# Mutating a nanobody against a Bacillaceae NUDIX hydrolase

A leucine ended the modelled chain of this NUDIX hydrolase from Bacillaceae, offering a hydrophobic side chain at the tip of a short tail. The starting nanobody covered that tail, the preceding helix and the neighbouring strands.

Target: MYLYGPLAGSFTVMEKESKFLLCYNTYRKQWELPAGKREENETPRECAVRELYEETGQRPAELDFLGLMKLEKSDGEIKYNPVYYGQLAKLLPFSENEETDQIMLWDLSADIGTMDKIDRKLLQVVAGNL

Starting nanobody: QVQLQESGGGLVQAGGSLRLSCTASGRTFGTYRSGWFRQAPGKDREFVAAIFWSGGSTDNAGSVKGRFTISRDNAKNTVYLQMNSLKPEDTAVYYCAARVFNAGDPLSPHIYWGQGTQVTVSS

Structure prediction before any mutation:
Amino acid sequence: MYLYGPLAGSFTVMEKESKFLLCYNTYRKQWELPAGKREENETPRECAVRELYEETGQRPAELDFLGLMKLEKSDGEIKYNPVYYGQLAKLLPFSENEETDQIMLWDLSADIGTMDKIDRKLLQVVAGNL
Amino acid sequence: QVQLQESGGGLVQAGGSLRLSCTASGRTFGTYRSGWFRQAPGKDREFVAAIFWSGGSTDNAGSVKGRFTISRDNAKNTVYLQMNSLKPEDTAVYYCAARVFNAGDPLSPHIYWGQGTQVTVSS
């Protein structure tokens, strides 16, 4: 895909009518963007599609690549997370699973409690003004 | 580097129409939000309209909703602003802008600006 270092898991930013899809992680007890690690022989885009479906039940018609999110872990290791963007025409039925027990469309203003800090920052950038 | 070139500005009578164009050149792969701002004399620059590159989602300022339409032609790397029912208060320099996710870090996108094109709406 790109010439950057090792690729980590893929993220999706899904938008419907100016609201953004989040999933509630039952282990971390916080709202997050749909995301997960790549499986063997899986492209970053295939990973994004699979994780989105597994965590939220949503199937995008089209995903656009936004870039590689550079994250530094606590031990100094640099990872690059592919980030995709798409729009949902309709919200498909959701079935909870072990990792995710809720989904929502968030307008970036309502008080939703705890959300992953990096995911919040990414949404603010994607949704923000020029 | 991304370079933006506006065109289509000019003098028009109230009630008239203009179409502004903004053509992007350079490394534009991954540009995902483009739009228009305007600045009237003595006023702060204000948002007019924006569009996502591939999804076509648009956002318009309330003051131009229903009158201005933003669109894009991906084959030409061009974003358009169709301005209808123009009013004297639409008189301003119109700037094209792009927030570029150029395969780099989406947490730190670059914002590029055109040089601006004058729109003057006479009474």
């Amino acid at each position: 895909m790109y010439l950057y270092g090792p690729l980590a898991g893929s993220f999706t930013v899904m938008e419907k009518e100016s609201k953004f899809l989040l999933c509630y992680n039952t282990y971390r007890k916080q709202w997050e963007l749909p995301a997960g690690k790549r499986e063997e022989n899986e492209t970053p885009r295939e990973c994004a599609v699979r994780e989105l479906y597994e965590e939220t039940g949503q199937r995008p018609a089209e995903l656009d690549f936004l870039g590689l999110m550079k994250l530094e872990k606590s031990d100094g290791e640099i990872k690059y997370n592919p980030v995709y963007y798409g729009q949902l025409a309709k919200l498909l039925p959701f079935s909870e699973n072990e990792e995710t027990d809720q989904i929502m469309l968030w307008d970036l203003s309502a008080d939703i409690g705890t959300m992953d800090k990096i995911d919040r920052k990414l949404l603010q950038v994607v949704a923000g003004n020029l | 580097q991304v370079q933006l070139q506006e065109s289509g500005g000019g003098l028009v009578q109230a009630g008239g129409s203009l179409r502004l164009s903004c053509t992007a050149s350079g490394r534009t792969f991954g540009t995902y939000r483009s739009g228009w701002f305007r600045q009237a004399p003595g006023k702060d620059r204000e948002f007019v309209a924006a569009i996502f590159w591939s999804g076509g989602s648009t956002d318009n300022a309330g003051s131009v909703k229903g009158r201005f339409t933003i669109s894009r032609d991906n084959a030409k790397n061009t974003v358009y602003l169709q301005m209808n029912s123009l009013k004297p208060e639409d008189t301003a320099v119109y700037y094209c802008a792009a927030r570029v996710f150029n395969a780099g870090d989406p947490l730190s996108p670059h914002i590029y600006w055109g040089q601006g094109t004058q729109v003057t709406v006479s009474s």

All structures and outcomes were computed, and none was confirmed by experiment. Numbering is sequential along each chain, without an antibody scheme. Mutated residues are the binder's, and the partners they touch are the target's. Each trial was compared with the parent, the best design at that point.

## Trial 1: Phe52 to Arg

Phe52, in CDR2, rested against the target's Tyr85. Arginine was predicted to improve binding and was kept. It formed a salt bridge with Glu15 and hydrogen-bonded to the Ala127 backbone, suggesting that this polar corner suited a long, charged donor. Elsewhere, the binder's Ser54 gained a hydrogen bond to Glu15, and its Ala103 a backbone bond to Leu66.

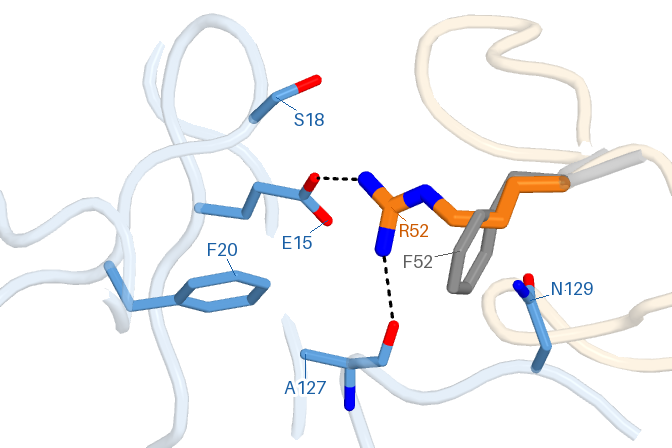
Phe52 to Arg near Glu15, Ala127 and Asn129, with the old side chain gray, the new one orange and target residues blue. Each close-up shows one of several predicted models, with close polar atoms joined by dashes; the description keeps to bonds found in a majority of the models.

## Trial 2: Ala98 to Ser, Arg99 to Tyr, Gly104 to Val

In CDR3, Ala98 grazed Leu130, Arg99 hydrogen-bonded to the backbone of Val125, Gly128 and Asn129, and Gly104 paired backbones with Leu68. The calculation strongly disfavored the combination and gave no reliable pose. Tyrosine probably could not reproduce arginine's hydrogen bonding, though no mutation was isolated.

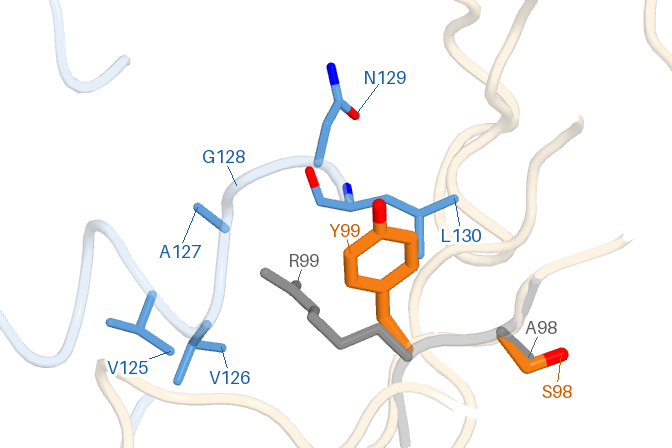
Arg99 to Tyr and Ala98 to Ser beside target residues Val125 through Leu130.

## Trial 3: Arg52 to Leu, Ala98 to Gly, Leu107 to Phe

Arg52 held Glu15 and Ala127, Ala98 brushed Leu130, and Leu107 in CDR3 lay against Met69, Lys121 and Leu122. The modelled interface deteriorated sharply, leaving the binder's placement uncertain. Losing the salt bridge or crowding the helix with phenylalanine could have been responsible.

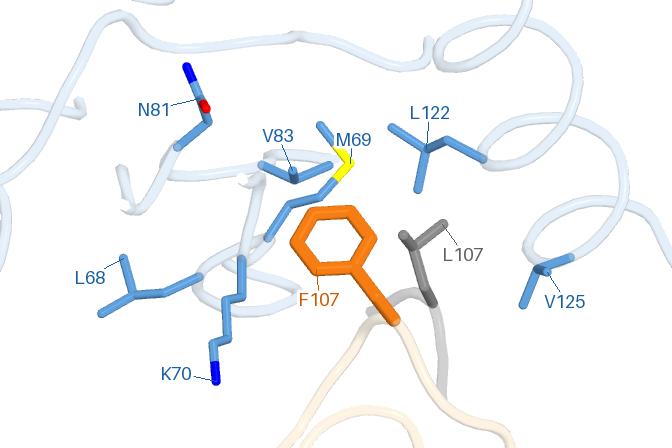
Leu107 to Phe among the target's Met69, Val83 and Leu122.

## Trial 4: Phe29 to Ile, Gly30 to Arg, Gly55 to Pro

Phe29 and Gly30 in CDR1 just reached Asp64, while Gly55 in CDR2 skimmed Ser18. The mutations were predicted to be harmless but no help, so the parent stayed. Arg30 made a salt bridge with Asp64, Ile29 found no steady partner, and Pro55 grazed Glu15. Hydrogen bonds lost from the binder's Arg52 to Ala127 and Ser54 to Glu15 may have offset the new bridge.

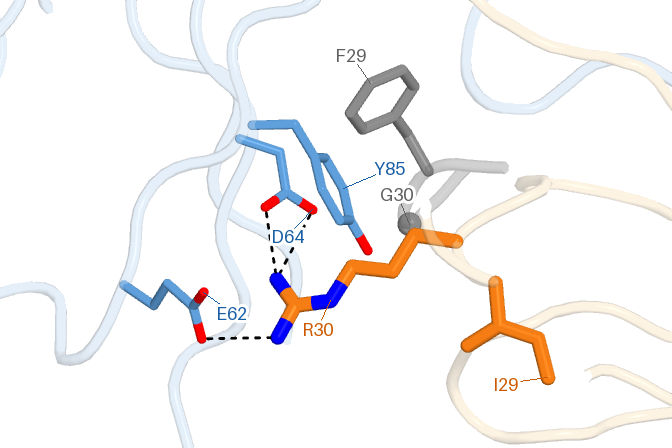
Gly30 to Arg and Phe29 to Ile near the target's Glu62, Asp64 and Tyr85.

## Trial 5: Gly30 to Val, Arg33 to Ser

In CDR1, Gly30 hardly met Asp64, whereas Arg33 lay along the tail and hydrogen-bonded to the backbone of Ala127 and Gly128. The calculation favored this pair, and both were carried forward.

Val30 packed against Asp64 and Leu66, and Ser33 contacted Asn129 and hydrogen-bonded to the Leu130 backbone. The tail gained packing from the binder's Ala50 and Arg52, while losing Phe37 and the Arg99 bond to Asn129. Added hydrophobic contact, more room for the tail, or both may explain the gain.

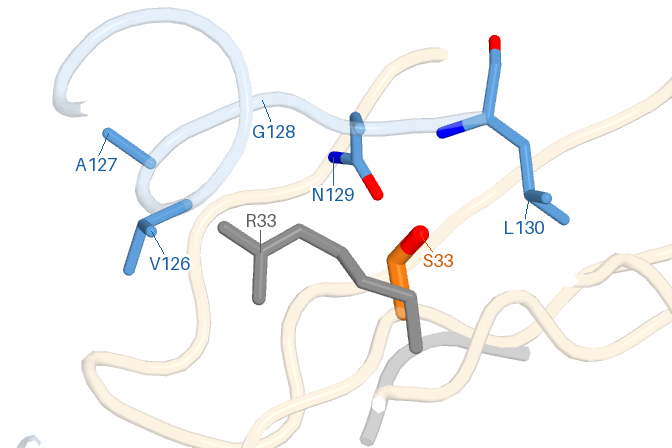
Arg33 to Ser beside target residues Val126 through Leu130.

## Trial 6: Gly35 to Tyr, Ala98 to Trp, Gly104 to Leu

Gly35 in CDR1 and Ala98 lightly touched Leu130, and Gly104 bonded to the Leu68 backbone. Enlarging all three was predicted to impair binding severely, and no dependable complex emerged. The rings may have filled the space that Leu130 needed.

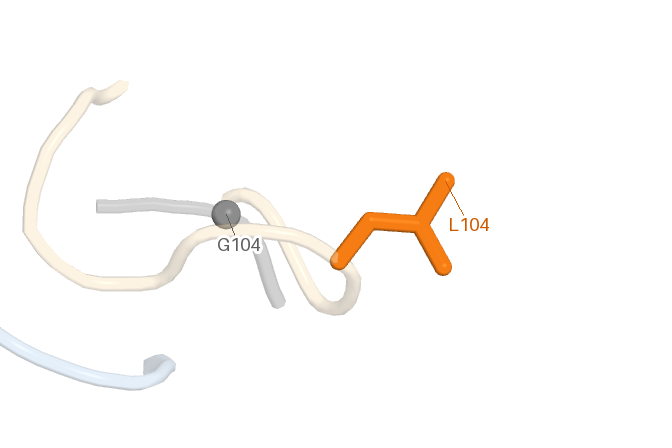
Gly104 to Leu, with no target residue close enough to draw.

## Trial 7: Ala50 to Tyr, Phe101 to Val, Asn102 to Lys

Ala50 in CDR2 sat against Leu130; in CDR3, Phe101 covered Leu66, Val125 and Val126, and Asn102 grazed Leu66. This set was heavily disfavored by the calculation, with no trustworthy pose. Tyrosine could have crowded the tail, while valine would cover less of the hydrophobic patch.

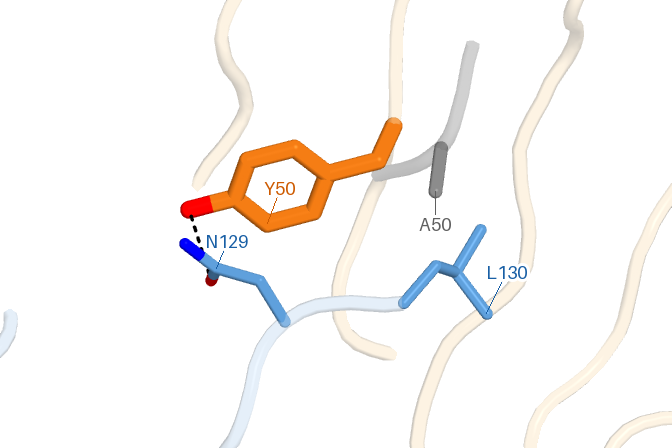
Ala50 to Tyr near the target's Asn129 and Leu130.

## Trial 8: Arg52 to Asn

Arg52 now linked Glu15 with the backbone of Val126 and Ala127. Asparagine alone was predicted to be very harmful, and the binder could not be placed confidently. Polarity was apparently insufficient without arginine's reach and charge.

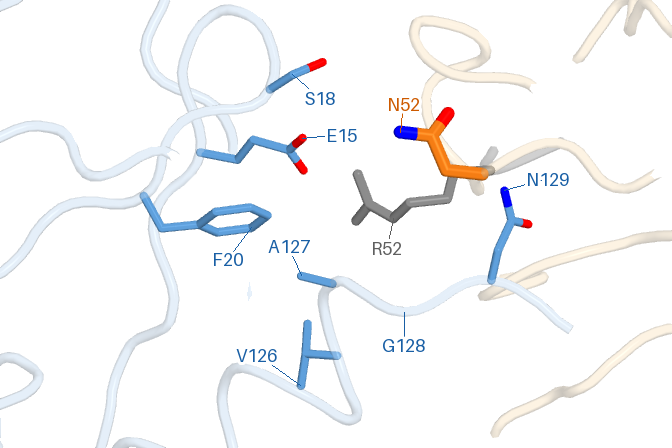
Arg52 to Asn near the target's Glu15, Val126 and Ala127.

## Trial 9: Ala97 to Met

Ala97, at the base of CDR3, made marginal contact with Leu130. With methionine, the modelled interface deteriorated greatly and lost its defined pose. The longer side chain probably lacked room, either beside the tail or within the nanobody.

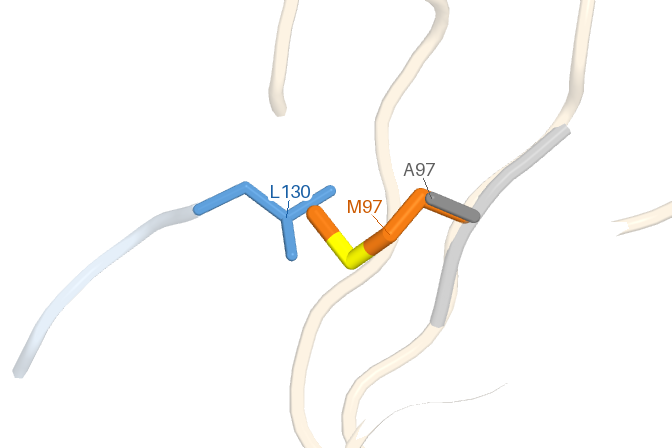
Ala97 to Met beside the target's Leu130.

## Trial 10: Ser34 to Ile

Ser34 in CDR1 only brushed Leu130. Isoleucine was predicted to impair binding. It touched Leu130 just as lightly, and the binder's Phe37 regained contact there. However, hydrogen bonds from Ser33 to Leu130 and Gly104 to Leu68 disappeared, as did Pro106 packing against Val83, suggesting an indirect shift in how the binder sat.

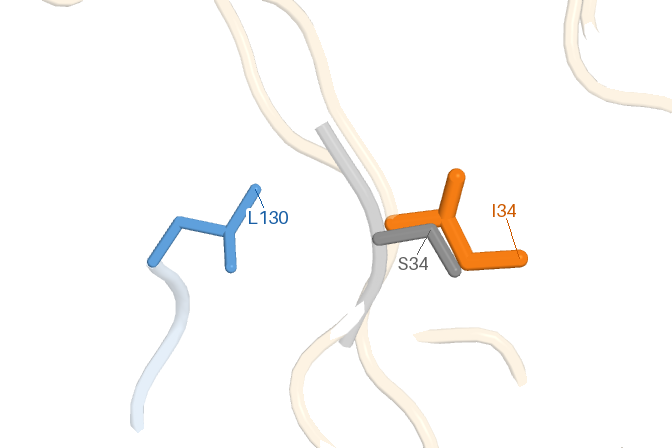
Ser34 to Ile near the target's Leu130.

## Trial 11: Arg52 to Tyr, Arg99 to Tyr

Both arginines hydrogen-bonded to backbone around the end of the target's helix, and Arg52 also paired with Glu15. The calculation strongly disfavored the tyrosines and settled on no pose. Carbonyls exposed at a helix end suit positively charged donors, which may be why neutral rings substituted poorly.

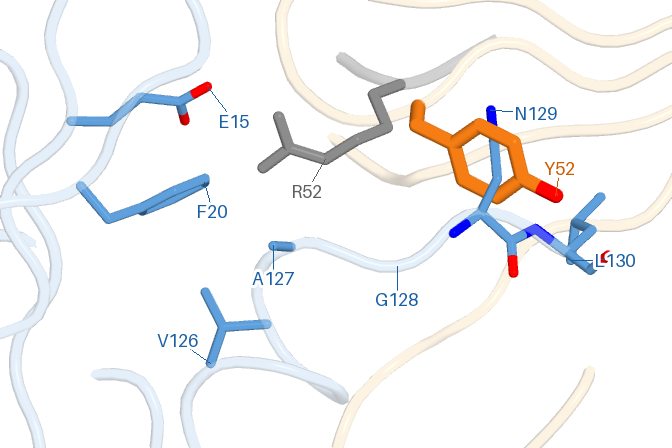
Arg52 to Tyr near the target's Glu15, Phe20 and Ala127.

## Trial 12: Ile51 to Phe

Ile51 in CDR2 scarcely reached Asn129. Phenylalanine was predicted to be very harmful, leaving no reliable complex. So faint a contact did not explain this; the ring may have disturbed the nanobody's own packing.

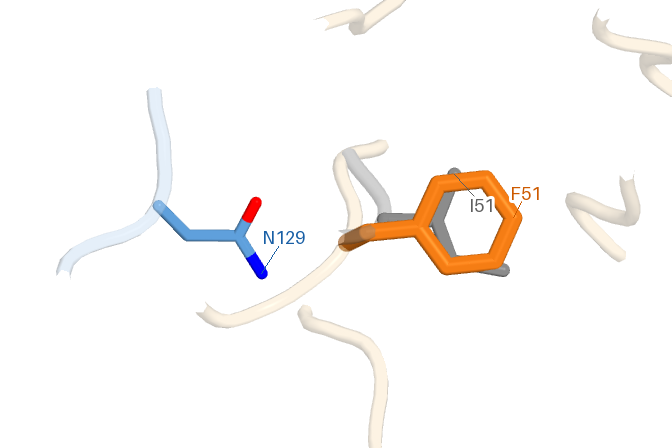
Ile51 to Phe near the target's Asn129.

## Trial 13: Ala97 to Glu, Pro106 to Asn, Leu107 to Asn

Ala97 grazed Leu130, while Pro106 and Leu107 together covered a patch including Leu68, Met69, Val83 and Leu122. The modelled interface deteriorated badly, with no secure placement. Polar side chains were probably costly to bury against these hydrophobic residues.

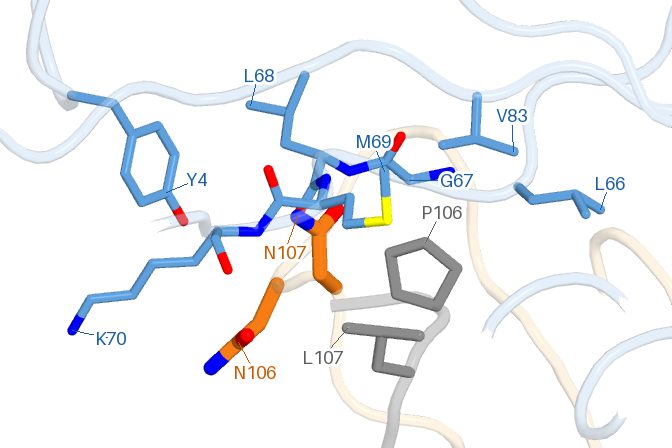
Pro106 to Asn and Leu107 to Asn near the target's Leu68, Met69 and Val83.

## Trial 14: Pro109 to Arg

Pro109 in CDR3 leaned on Val125 in the target's helix. Arginine was predicted to impair binding greatly, and the pose became uncertain. Proline likely supplied both a compact nonpolar contact and a restraint on the loop.

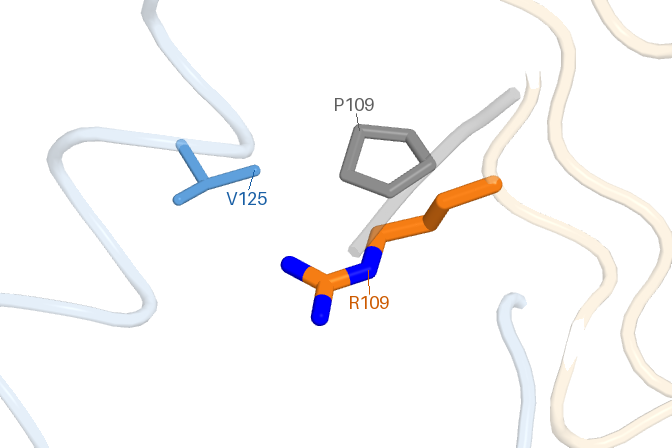
Pro109 to Arg beside the target's Val125.

## Trial 15: Ser57 to Arg, Pro109 to Leu

Ser57 in CDR2 skimmed Asn129, and Pro109 rested on Val125. The pair was strongly disfavored by the calculation, without a dependable pose. Hydrophobicity alone may not replace proline, although Arg57 could also have contributed.

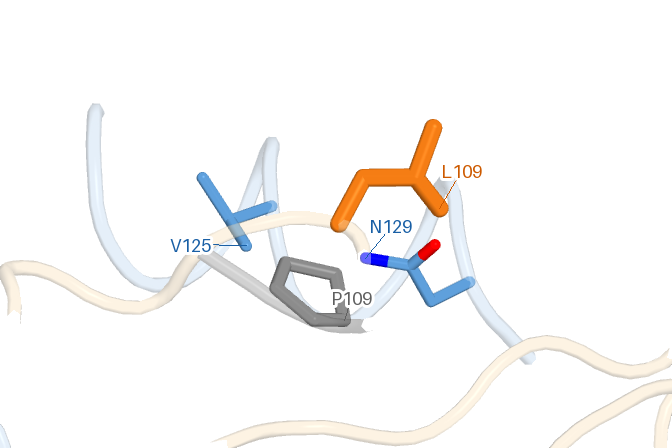
Pro109 to Leu, with the target's Val125 and Asn129.

## Trial 16: Gly35 to Pro, Pro109 to His

Gly35 lay at the edge of Leu130, and Pro109 against Val125. These mutations were predicted to be very harmful and yielded no convincing complex. Losing Pro109 was again a plausible cause, but Pro35 might also have distorted its own strand.

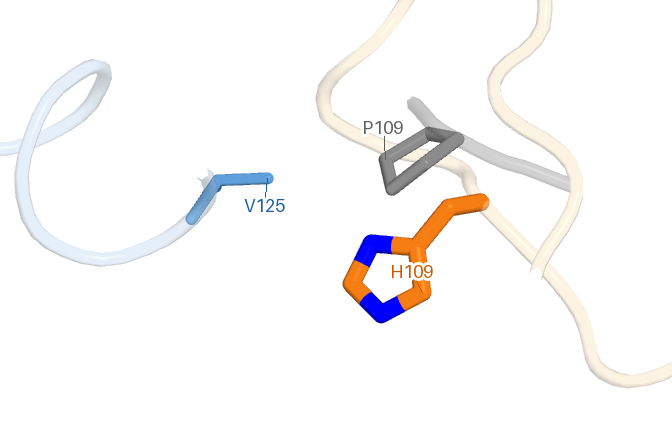
Pro109 to His beside the target's Val125.

## Trial 17: Tyr32 to Met, Ser57 to Ala, Asp105 to Val

Tyr32 in CDR1 had no steady partner in the parent, Ser57 brushed Asn129, and Asp105 in CDR3 grazed Leu68, Met69 and Lys70. The modelled interface improved greatly, and all three mutations were kept.

Met32 packed against Leu66 and Tyr85, Val105 settled among Tyr4, Leu68 and Tyr80, and Ala57 just reached Ser18. Nearby, the binder's Val30 gained contact with Tyr85 and its Arg52 a hydrogen bond to Asn129, while Ala50 left Leu130. Better coverage of hydrophobic surface probably drove the gain, though no single mutation could be credited.

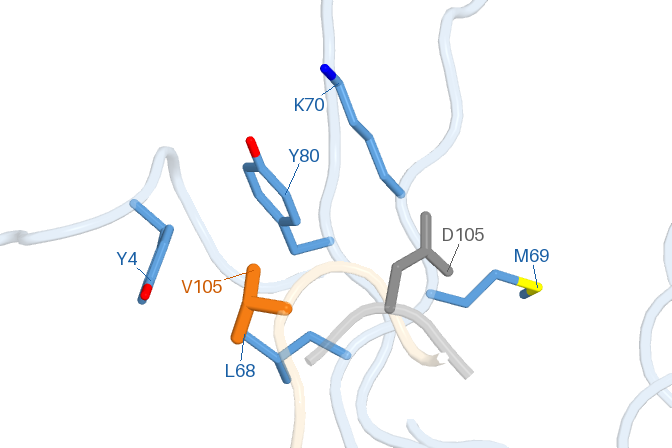
Asp105 to Val among the target's Tyr4, Leu68 and Tyr80.

## What this target wants from a binder

The best design came from trial 17 and was predicted to bind far better than the start. It carried Gly30 to Val, Tyr32 to Met, Arg33 to Ser, Phe52 to Arg, Ser57 to Ala and Asp105 to Val.

Final nanobody: QVQLQESGGGLVQAGGSLRLSCTASGRTFVTMSSGWFRQAPGKDREFVAAIRWSGGATDNAGSVKGRFTISRDNAKNTVYLQMNSLKPEDTAVYYCAARVFNAGVPLSPHIYWGQGTQVTVSS

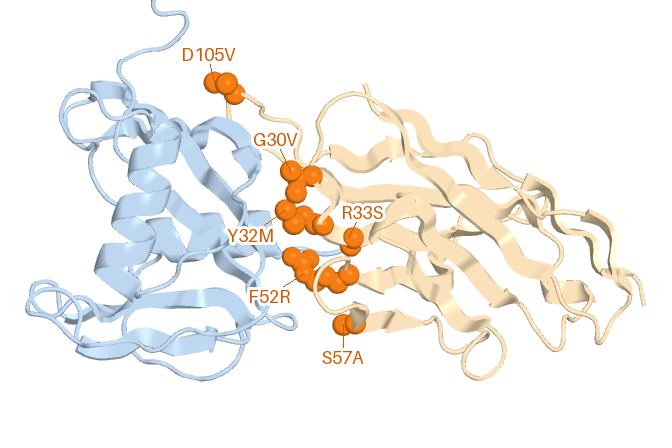
The final complex, with the target pale blue, the binder pale orange and side chains that differ from the start as orange spheres.

The predictions favored arginines at binder positions 52 and 99, bonding to backbone where the target's helix ended, with Arg52 also reaching Glu15. Across the strands and helix they favored nonpolar binder residues: Val30, Met32, Phe101 and Leu107 around Leu66, Val105 against Tyr4 and Tyr80, and Pro109 on Val125. Backbone bonds from the binder's Ala103, Gly104 and Leu107 tied CDR3 to Leu66 and Leu68.

Around the target's Leu130, the favored design had small residues, including Ser33, Gly35, Ala97 and Ala98. The predictions argued against adding bulk near that leucine or at binder position 51, and against replacing Arg52 or Pro109. On the weaker evidence of combined mutations, they also discouraged replacing Arg99, enlarging Gly104 or making the hydrophobic contacts of CDR3 polar.